# Editing a minibinder against an enoyl reductase domain protein

An arginine at the head of a proline-rich loop marks the binding site on our target, an enoyl reductase (ER) domain-containing protein from Latilactobacillus.

Target sequence: MEKFGFNQFGDPTVFERFEQAVPVPKEQQVLIKVLAFGINPYDALLRSGNQQTVRPLPFPIFPGADVVGEIVELGSAVDDYRVGEIVINHRSLGGYSEFVTASTNKIIRKPVSLSIAEAAGLPTAGITAYNTLMHFTHFKHGDSIAIMGASGAVGNLLVQLALAAHLDVTAIAHSRNREYLESFGVQHILAYDAPESLVTINRQIKIGVNTSQNPESAQLLNQLIAPNGYFASTTILPTEDQQLADVTYQMVYPRKDQPSLTALQDLSELIDQGLIHVTVHETLPFTLDGVITAHQLLATHHAPGKIIISR

Starting 69-residue minibinder: MIEKAVEILSKENPGMTFDEILRKFEIDVDDEEVVYKELSKLVDAEEEKEVPKKALEEYYEKYIYNRPY

Backbone model:
């Protein structure tokens, strides 16, 4: 089977095609024929070597956290799935592959309303958005929330989840994404490329969520947070000198007590209710050149939505 | 603790890191219980005790959890 990975750190052209045996599922696992996989910023961090000191991995490295595919084989202890079912798999690595094995506690059935491409766009961005809102914001019904990077892959799902949770949502993105955000029915839309417009709500927002890697965007959001408010980030926090003594700051990370399966199951229900939809920015071919092009595109301002590799 | 489990397994796999051992034995890191079960089978074959759960938890806290999304 073919996999896409790299034997050295560098730009997107370091990706190579590898040939390996089709893996055999363990007793609690299924074998998935991959139909599509999602591209995430973390995949580019691995490729560039940015994560080498945090997570030293042996070469070749095979990225990919977001998989949708067809079950083609069952492990001997699997009784709750059947061959031919379409499933979504969230994983730490190895999704850039024609086949993957996955434990049944790392998959959900694909919601009927999602396309294959949309399903591949869900796991990382959806789990991140869900766990951020549910576990890092301390929200109550009707609370004010401001989301920086609101048109991005995580940010748009945060907006949709916050609306479904009946929060008073301010979406902050580049002005070119205003129409996209208006389509959600969000209460307030502000542009970080017109930062003077944000001053009118300084110190008035109970909950800030940052999804932008831009330090200036993090600080713009920081200035909005009310006394005794919360600032959560999936990317970066304001610097220690910028942090306010009366605000609680948290980095959002995967945690053992916040299982991805629970997030995916709840997201699936919200999707079935029509409350959440997945935005696909672009679908590229299931080839080495498609992977290289996806990583080149990932380095641009490619909002809104996810970049997908599909058969 | 992970160093001790790697030390036991590296007797059969000299010069290999923990992630290299997982790859060699086709053990998927994504499920802690799978890793625990499969590594414990390998240690039993070497007449050792099963892999300590606390040592495996420390690996996951260091390298799997608490990393950027």
């Amino acid at each position: 089977m073919e996999k896409f990975g790299f034997n050295q750190f560098g730009d997107p052209t370091v990706f190579e095609r590898f040939e390996q045996a089709v893996p055999v599922p363990k007793e609690q696992q299924v074998l998935i024929k991959v139909l599509a996989f999602g591209i995430n910023p973390y995949d580019a961090l691995l490729r560039s070597g940015n994560q080498q000191t945090v997570r030293p991995l042996p070469f070749p490295i095979f990225p990919g956290a977001d998989v949708v595919g067809e079950i083609v084989e069952l492990g001997s202890a699997v009784d709750d799935y059947r061959v031919g079912e379409i499933v979504i798999n969230h994983r730490s690595l190895g999704g850039y592959s024609e086949f993957v094995t996955a434990s049944t506690n790392k998959i959900i059935r694909k919601p009927v309303s999602l396309s294959i491409a949309e399903a591949a766009g869900l796991p990382t961005a959806g789990i991140t958005a869900y766990n951020t809102l549910m576990h890092f914001t301390h929200f109550k019904h009707g609370d004010s929330i401001a989301i920086m990077g609101a048109s991005g892959a995580v940010g748009n799902l945060l907006v949709q989840l916050a609306l479904a949770a009946h929060l008073d949502v301010t979406a902050i993105a580049h002005s070119r994404n205003r129409e996209y955000l208006e389509s959600f029915g969000v209460q307030h839309i502000l542009a970080y490329d017109a930062p003077e417009s944000l001053v009118t709500i300084n110190r008035q927002i109970k909950i800030g969520v940052n999804t932008s890697q831009n330090p200036e965007s993090a600080q713009l959001l920081n200035q909005l947070i009310a006394p005794n408010g919360y600032f959560a980030s999936t990317t970066i926090l304001p610097t220690e000198d910028q942090q306010l003594a009366d605000v609680t700051y948290q980095m959002v990370y995967p945690r053992k007590d916040q299982p991805s399966l629970t997030a995916l199951q709840d997201l699936s229900e919200l999707i079935d209710q029509g409350l959440i939809h997945v935005t696909v920015h672009e679908t590229l071919p299931f080839t080495l050149d498609g992977v290289i092009t996806a990583h080149q595109l990932l380095a641009t301002h490619h909002a809104p939505g996810k970049i997908i590799i599909s058969r | 603790m992970i160093e001790k489990a790697v030390e036991i397994l590296s007797k059969e796999n000299p010069g290999m890191t923990f992630d290299e051992i997982l790859r060699k034995f086709e053990i998927d890191v994504d499920d802690e219980e799978v890793v625990y079960k499969e590594l414990s089978k390998l240690v039993d074959a070497e007449e050792e005790k099963e892999v300590p759960k606390k040592a495996l938890e420390e690996y996951y806290e260091k390298y799997i959890y608490n990393r950027p999304y």

Nothing here is measured: structures and binding effects alike are computed guesses, presumably reasonable ones. Each trial edits the best design so far, called the reference, and is compared with it.

## Trial 1: D28Y

Binder Asp28, in a loop, forms a salt bridge with target Arg91. In the D28Y variant, predicted recognition of the target is far better, and the edit is kept. Tyr28 only grazes target Pro23 and Thr101, while binder Val34 gains contact with target Gln29. These modest contacts do not explain so large a gain.

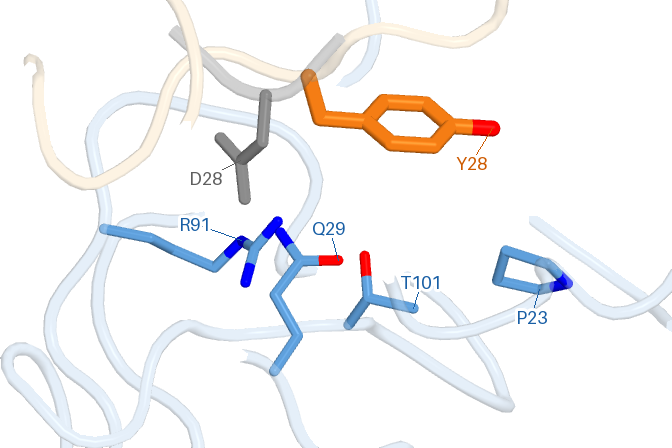
D28Y near target Pro23, Arg91 and Thr101, with the old side chain gray, the new one orange and target residues blue. In every panel, a dashed line is a polar contact in that particular model; a bond that most other predictions lack is treated as absent in the text.

## Trial 2: E20F

Binder Glu20, in helix 2, rests against target Pro58. Versus the reference, E20F is predicted to bind worse and is dropped. Phe20 meets the same proline. Aromatic rings often stack well on proline, so the contacts leave this loss unexplained.

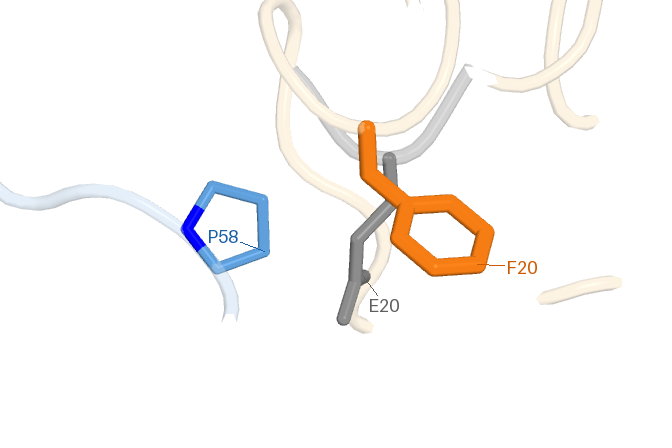
E20F beside target Pro58.

## Trial 3: A45S/I64E

The binder's loop residue Ala45 makes no lasting contact, and Ile64, in helix 4, brushes target Arg55, Ser92 and Pro254. The computed binding call for A45S/I64E is a gain, and both edits carry forward. Ser45 remains unengaged, Glu64 hydrogen-bonds to target Ser92, and binder Asp19 regains a salt bridge with target Arg55. Glutamate plausibly suits this polar spot, though neither edit is tested alone.

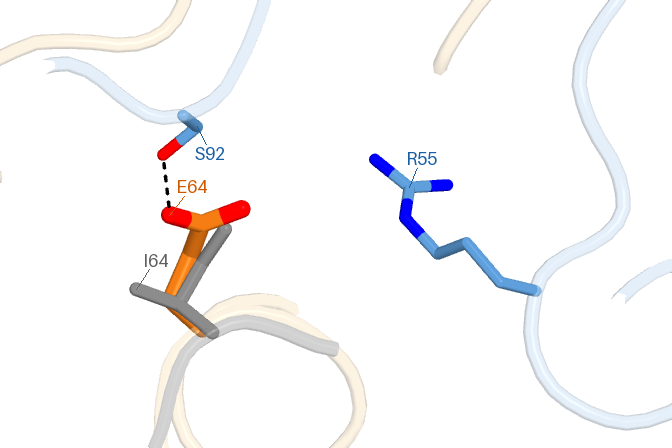
I64E with target Arg55 and Ser92.

## Trial 4: K37Y/P52F

Binder Lys37, in helix 3, forms a salt bridge with target Glu27; binder Pro52, in helix 4, has no steady partner. With K37Y/P52F, predicted affinity rises, and this becomes the reference. Tyr37 both lies against Glu27 and hydrogen-bonds to it, while Phe52 stays unengaged. Added packing or a steadier helix without proline could be responsible.

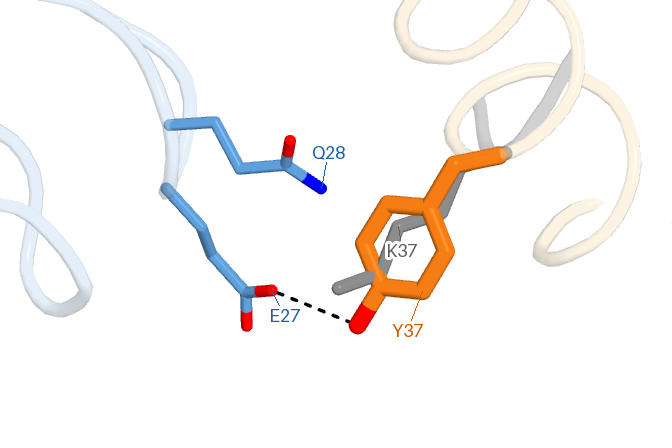
K37Y with target Glu27 and Gln28.

## Trial 5: K41D/Y65D

Binder Lys41, in helix 3, pairs with target Glu27. Tyr65, in the binder's tail, lies along target Pro254, Arg255 and Lys256. In the K41D/Y65D variant, predicted recognition is far poorer, so the reference stands. The variant cannot be placed reliably on the target. Repulsion from Glu27 and lost aromatic packing are both plausible causes.

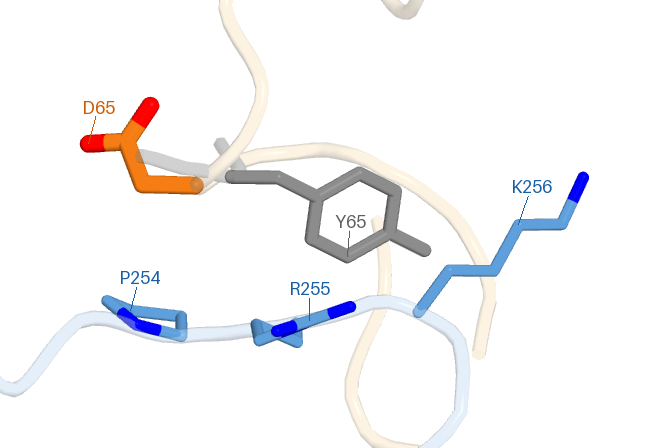
Y65D laid onto the earlier design's pose, with target Pro254, Arg255 and Lys256.

## Trial 6: Y63L

Binder Tyr63, in helix 4, presses against target Arg55 and Pro56. Versus the reference, Y63L is predicted to bind far worse and is discarded. No dependable bound arrangement emerges. Hydrophobicity alone seems insufficient: a flat ring probably fits arginine and proline better than branched leucine does.

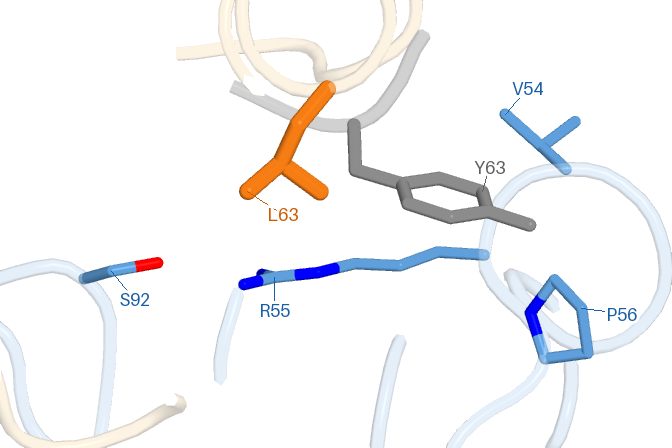
Y63L with target Val54, Arg55 and Pro56.

## Trial 7: Y65G/P68A

In the binder's tail, Tyr65 covers target Pro254 through Lys256, and Pro68 skims target Tyr42 and Gln51. The computed binding call for Y65G/P68A is a large loss, and neither edit is kept. The binder's placement becomes uncertain. Glycine removes a packing surface, and both edits may loosen the tail.

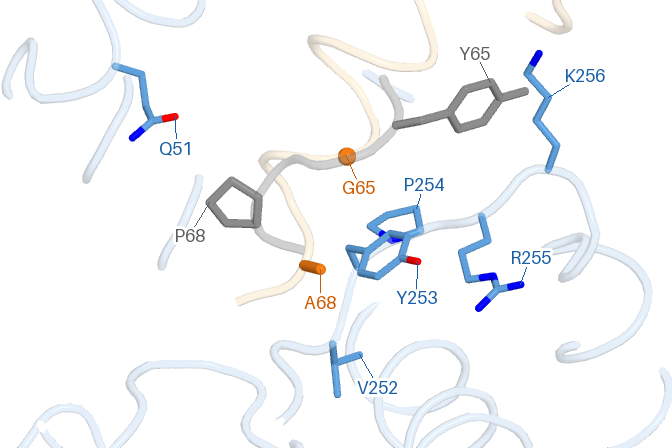
Y65G/P68A with target Gln51 and Val252 through Lys256.

## Trial 8: D30E

The binder's loop residue Asp30 hydrogen-bonds to target Gln29 and the backbone of target Ser103. With D30E, predicted affinity falls, so aspartate stays. Glu30 keeps those bonds, adds another to Ser103 and touches target Ala102, while binder Val34 leaves target Gln28. The longer side chain may displace its neighbours.

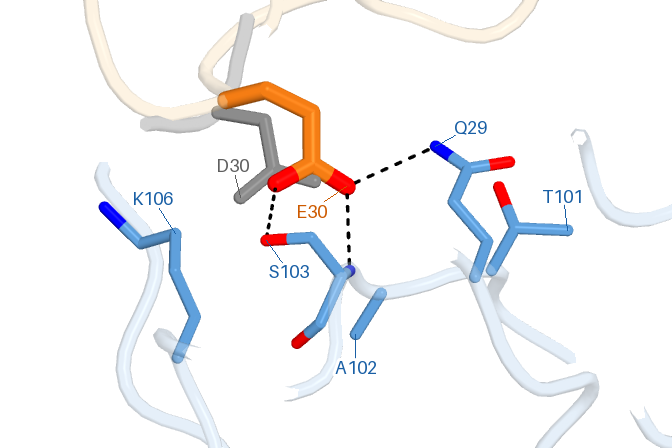
D30E with target Gln29, Ala102 and Ser103.

## Trial 9: E26Y/R67Q

The binder's loop residue Glu26 grazes target Lys26, and its tail residue Arg67 leans on target Tyr42. In the E26Y/R67Q variant, predicted recognition is poorer, and both edits are dropped. Tyr26 meets target Pro23, its backbone hydrogen-bonding to target Gln29 and Thr101, and Gln67 hydrogen-bonds to Tyr42. The new contacts offer no clear reason for the decline.

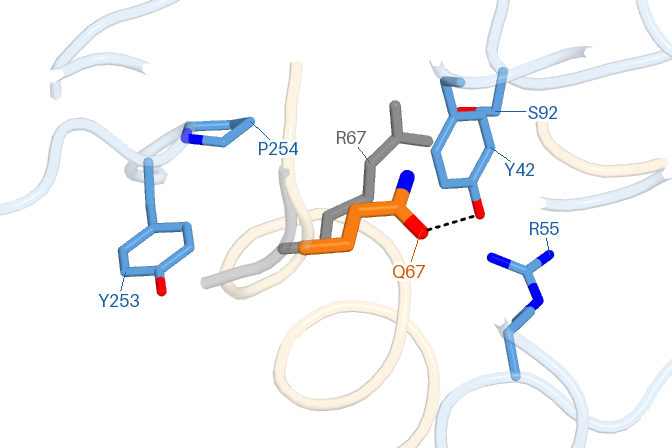
R67Q with target Tyr42, Arg55 and Ser92.

## Trial 10: Y65Q/R67L

Binder Tyr65 and Arg67 rest on the target's Pro254 loop and Tyr42, respectively. Versus the reference, Y65Q/R67L is predicted to bind far worse and is set aside. Leu67 still reaches Tyr42, but Gln65 finds no stable partner. The binder shifts, losing bonds to target Arg55, perhaps because its tail is less well anchored.

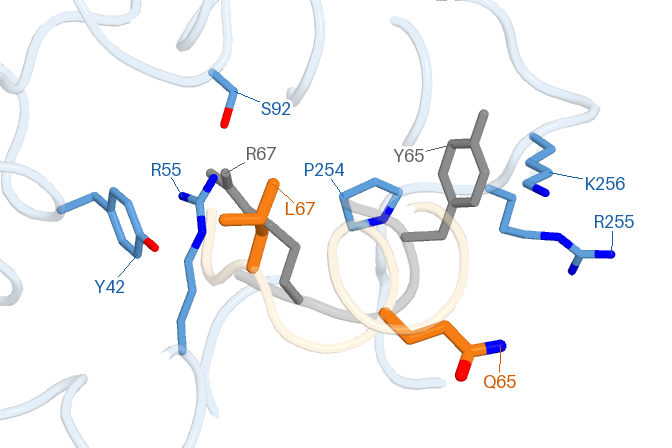
Y65Q/R67L with target Tyr42 and Pro254 through Lys256.

## Trial 11: Y65M

This edit changes only binder Tyr65, which spans target Pro254 through Lys256. The computed binding call for Y65M is a large loss, so tyrosine stays. Met65 reaches target Pro254 and Arg255 but misses Lys256, and binder Asp19 and Tyr69 lose bonds to target Arg55 and Asn131, respectively. A flexible hydrophobic chain apparently cannot replace the rigid phenol ring.

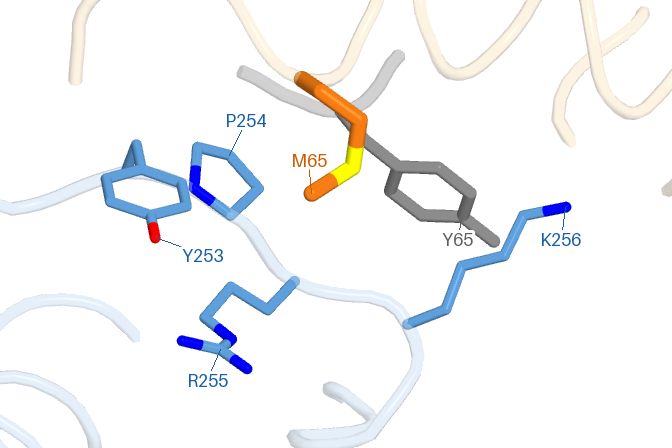
Y65M with target Tyr253 through Lys256.

## Trial 12: D19E/Y28R

Binder Asp19, in helix 2, pairs with target Arg55 and touches Pro58; binder Tyr28 skims target Thr101. With D19E/Y28R, predicted affinity falls sharply, and the reference stands. Glu19 keeps Pro58 but loses the salt bridge. Arg28 hydrogen-bonds to target Leu93's backbone but lies against target Arg91. The broken bridge and like-charge repulsion may both contribute.

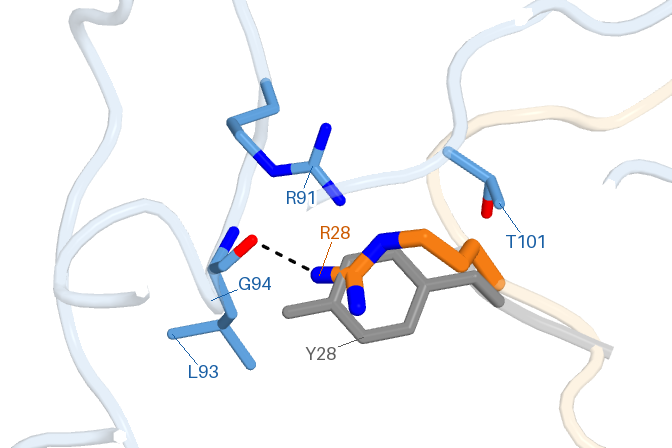
Y28R with target Arg91, Leu93 and Thr101.

## Trial 13: Y37K/E64I

These edits restore starting residues where binder Tyr37 and Glu64 hydrogen-bond to target Glu27 and Ser92. In the Y37K/E64I variant, predicted recognition is poorer, and neither reversal is kept. Both side chains now make only glancing contacts, and binder Asp19 and Tyr59 release target Arg55. At least one of Tyr37 and Glu64 therefore seems useful.

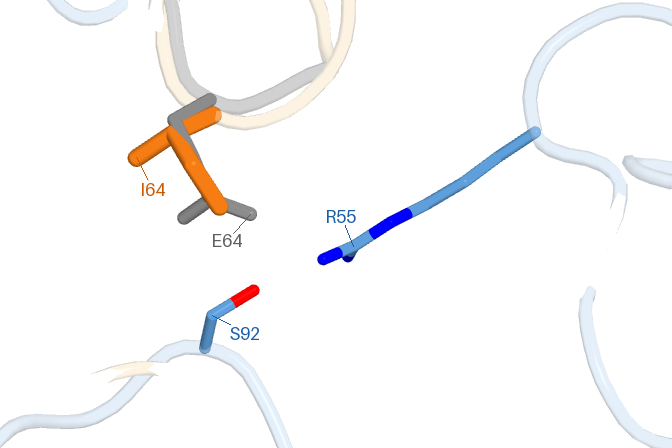
E64I with target Arg55 and Ser92.

## Trial 14: R23L/D30E

Binder Arg23, in helix 2, hydrogen-bonds to the backbone of target Pro58 and Pro60; binder Asp30 holds target Gln29 and Ser103. Versus the reference, R23L/D30E is predicted to bind worse and is dropped. Leu23, whose side chain cannot donate hydrogen bonds, merely brushes Pro58, while Glu30 again reaches target Ala102. Since D30E loses ground alone, the cost of R23L is unclear.

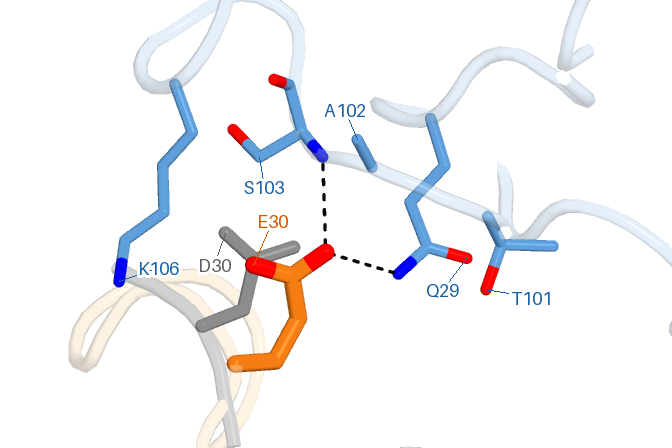
D30E with target Gln29, Ala102 and Ser103.

## Trial 15: R23H/Y65W

Binder Arg23 bonds to the target's backbone at Pro58 and Pro60, and binder Tyr65 lines the target's Pro254 loop. The computed binding call for R23H/Y65W is a large loss, and neither edit is kept. His23 scarcely reaches Pro58, while Trp65 retains tyrosine's partners. Lost hydrogen bonds, the bulkier ring or both could be responsible.

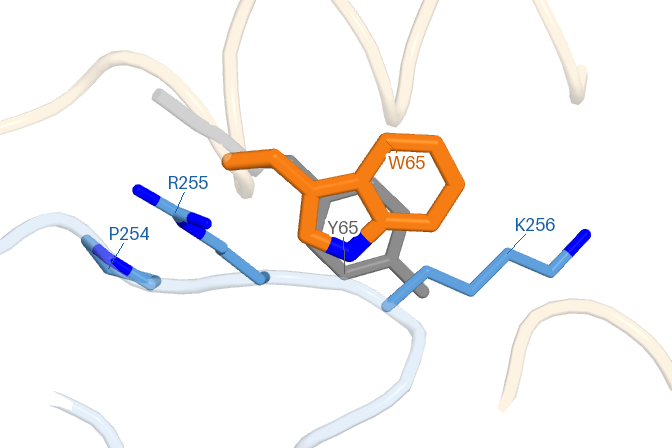
Y65W with target Pro254, Arg255 and Lys256.

## The design carrying D28Y/K37Y/A45S/P52F/I64E

The best design overall comes from trial 4 and is predicted to bind far better than the start, with a confidently modelled interface.

Its sequence: MIEKAVEILSKENPGMTFDEILRKFEIYVDDEEVVYYELSKLVDSEEEKEVFKKALEEYYEKYEYNRPY

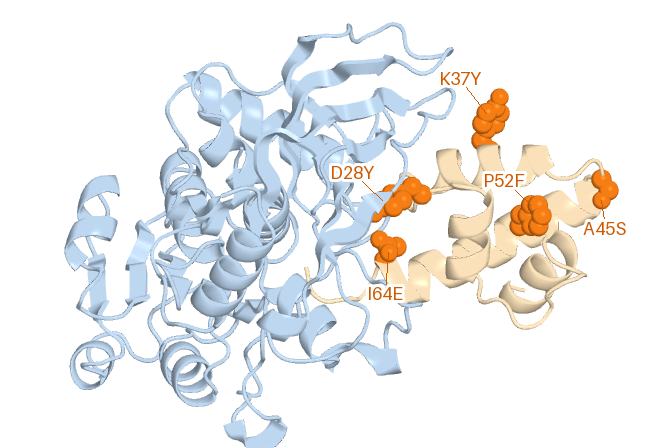
The whole complex, target pale blue and binder pale orange, with side chains that differ from the start as orange spheres.

The predictions favor tyrosine at binder position 63, against target Arg55 and Pro56, and at 65, along target Pro254 through Lys256. They prefer tyrosine to aspartate at binder position 28, and aspartate to glutamate at 30, beside target Gln29 and Ser103.

Less directly, paired edits support binder Asp19 opposite target Arg55, a long hydrogen-bond donor at 23 for the proline-rich loop, Tyr37 against target Glu27, and Glu64 beside target Ser92.

The predictions disfavor aliphatic replacements at binder positions 63 and 65, phenylalanine at 20, and possibly like charges facing target Glu27 or Arg91. They also caution against pursuing extra contacts at the expense of the existing fit.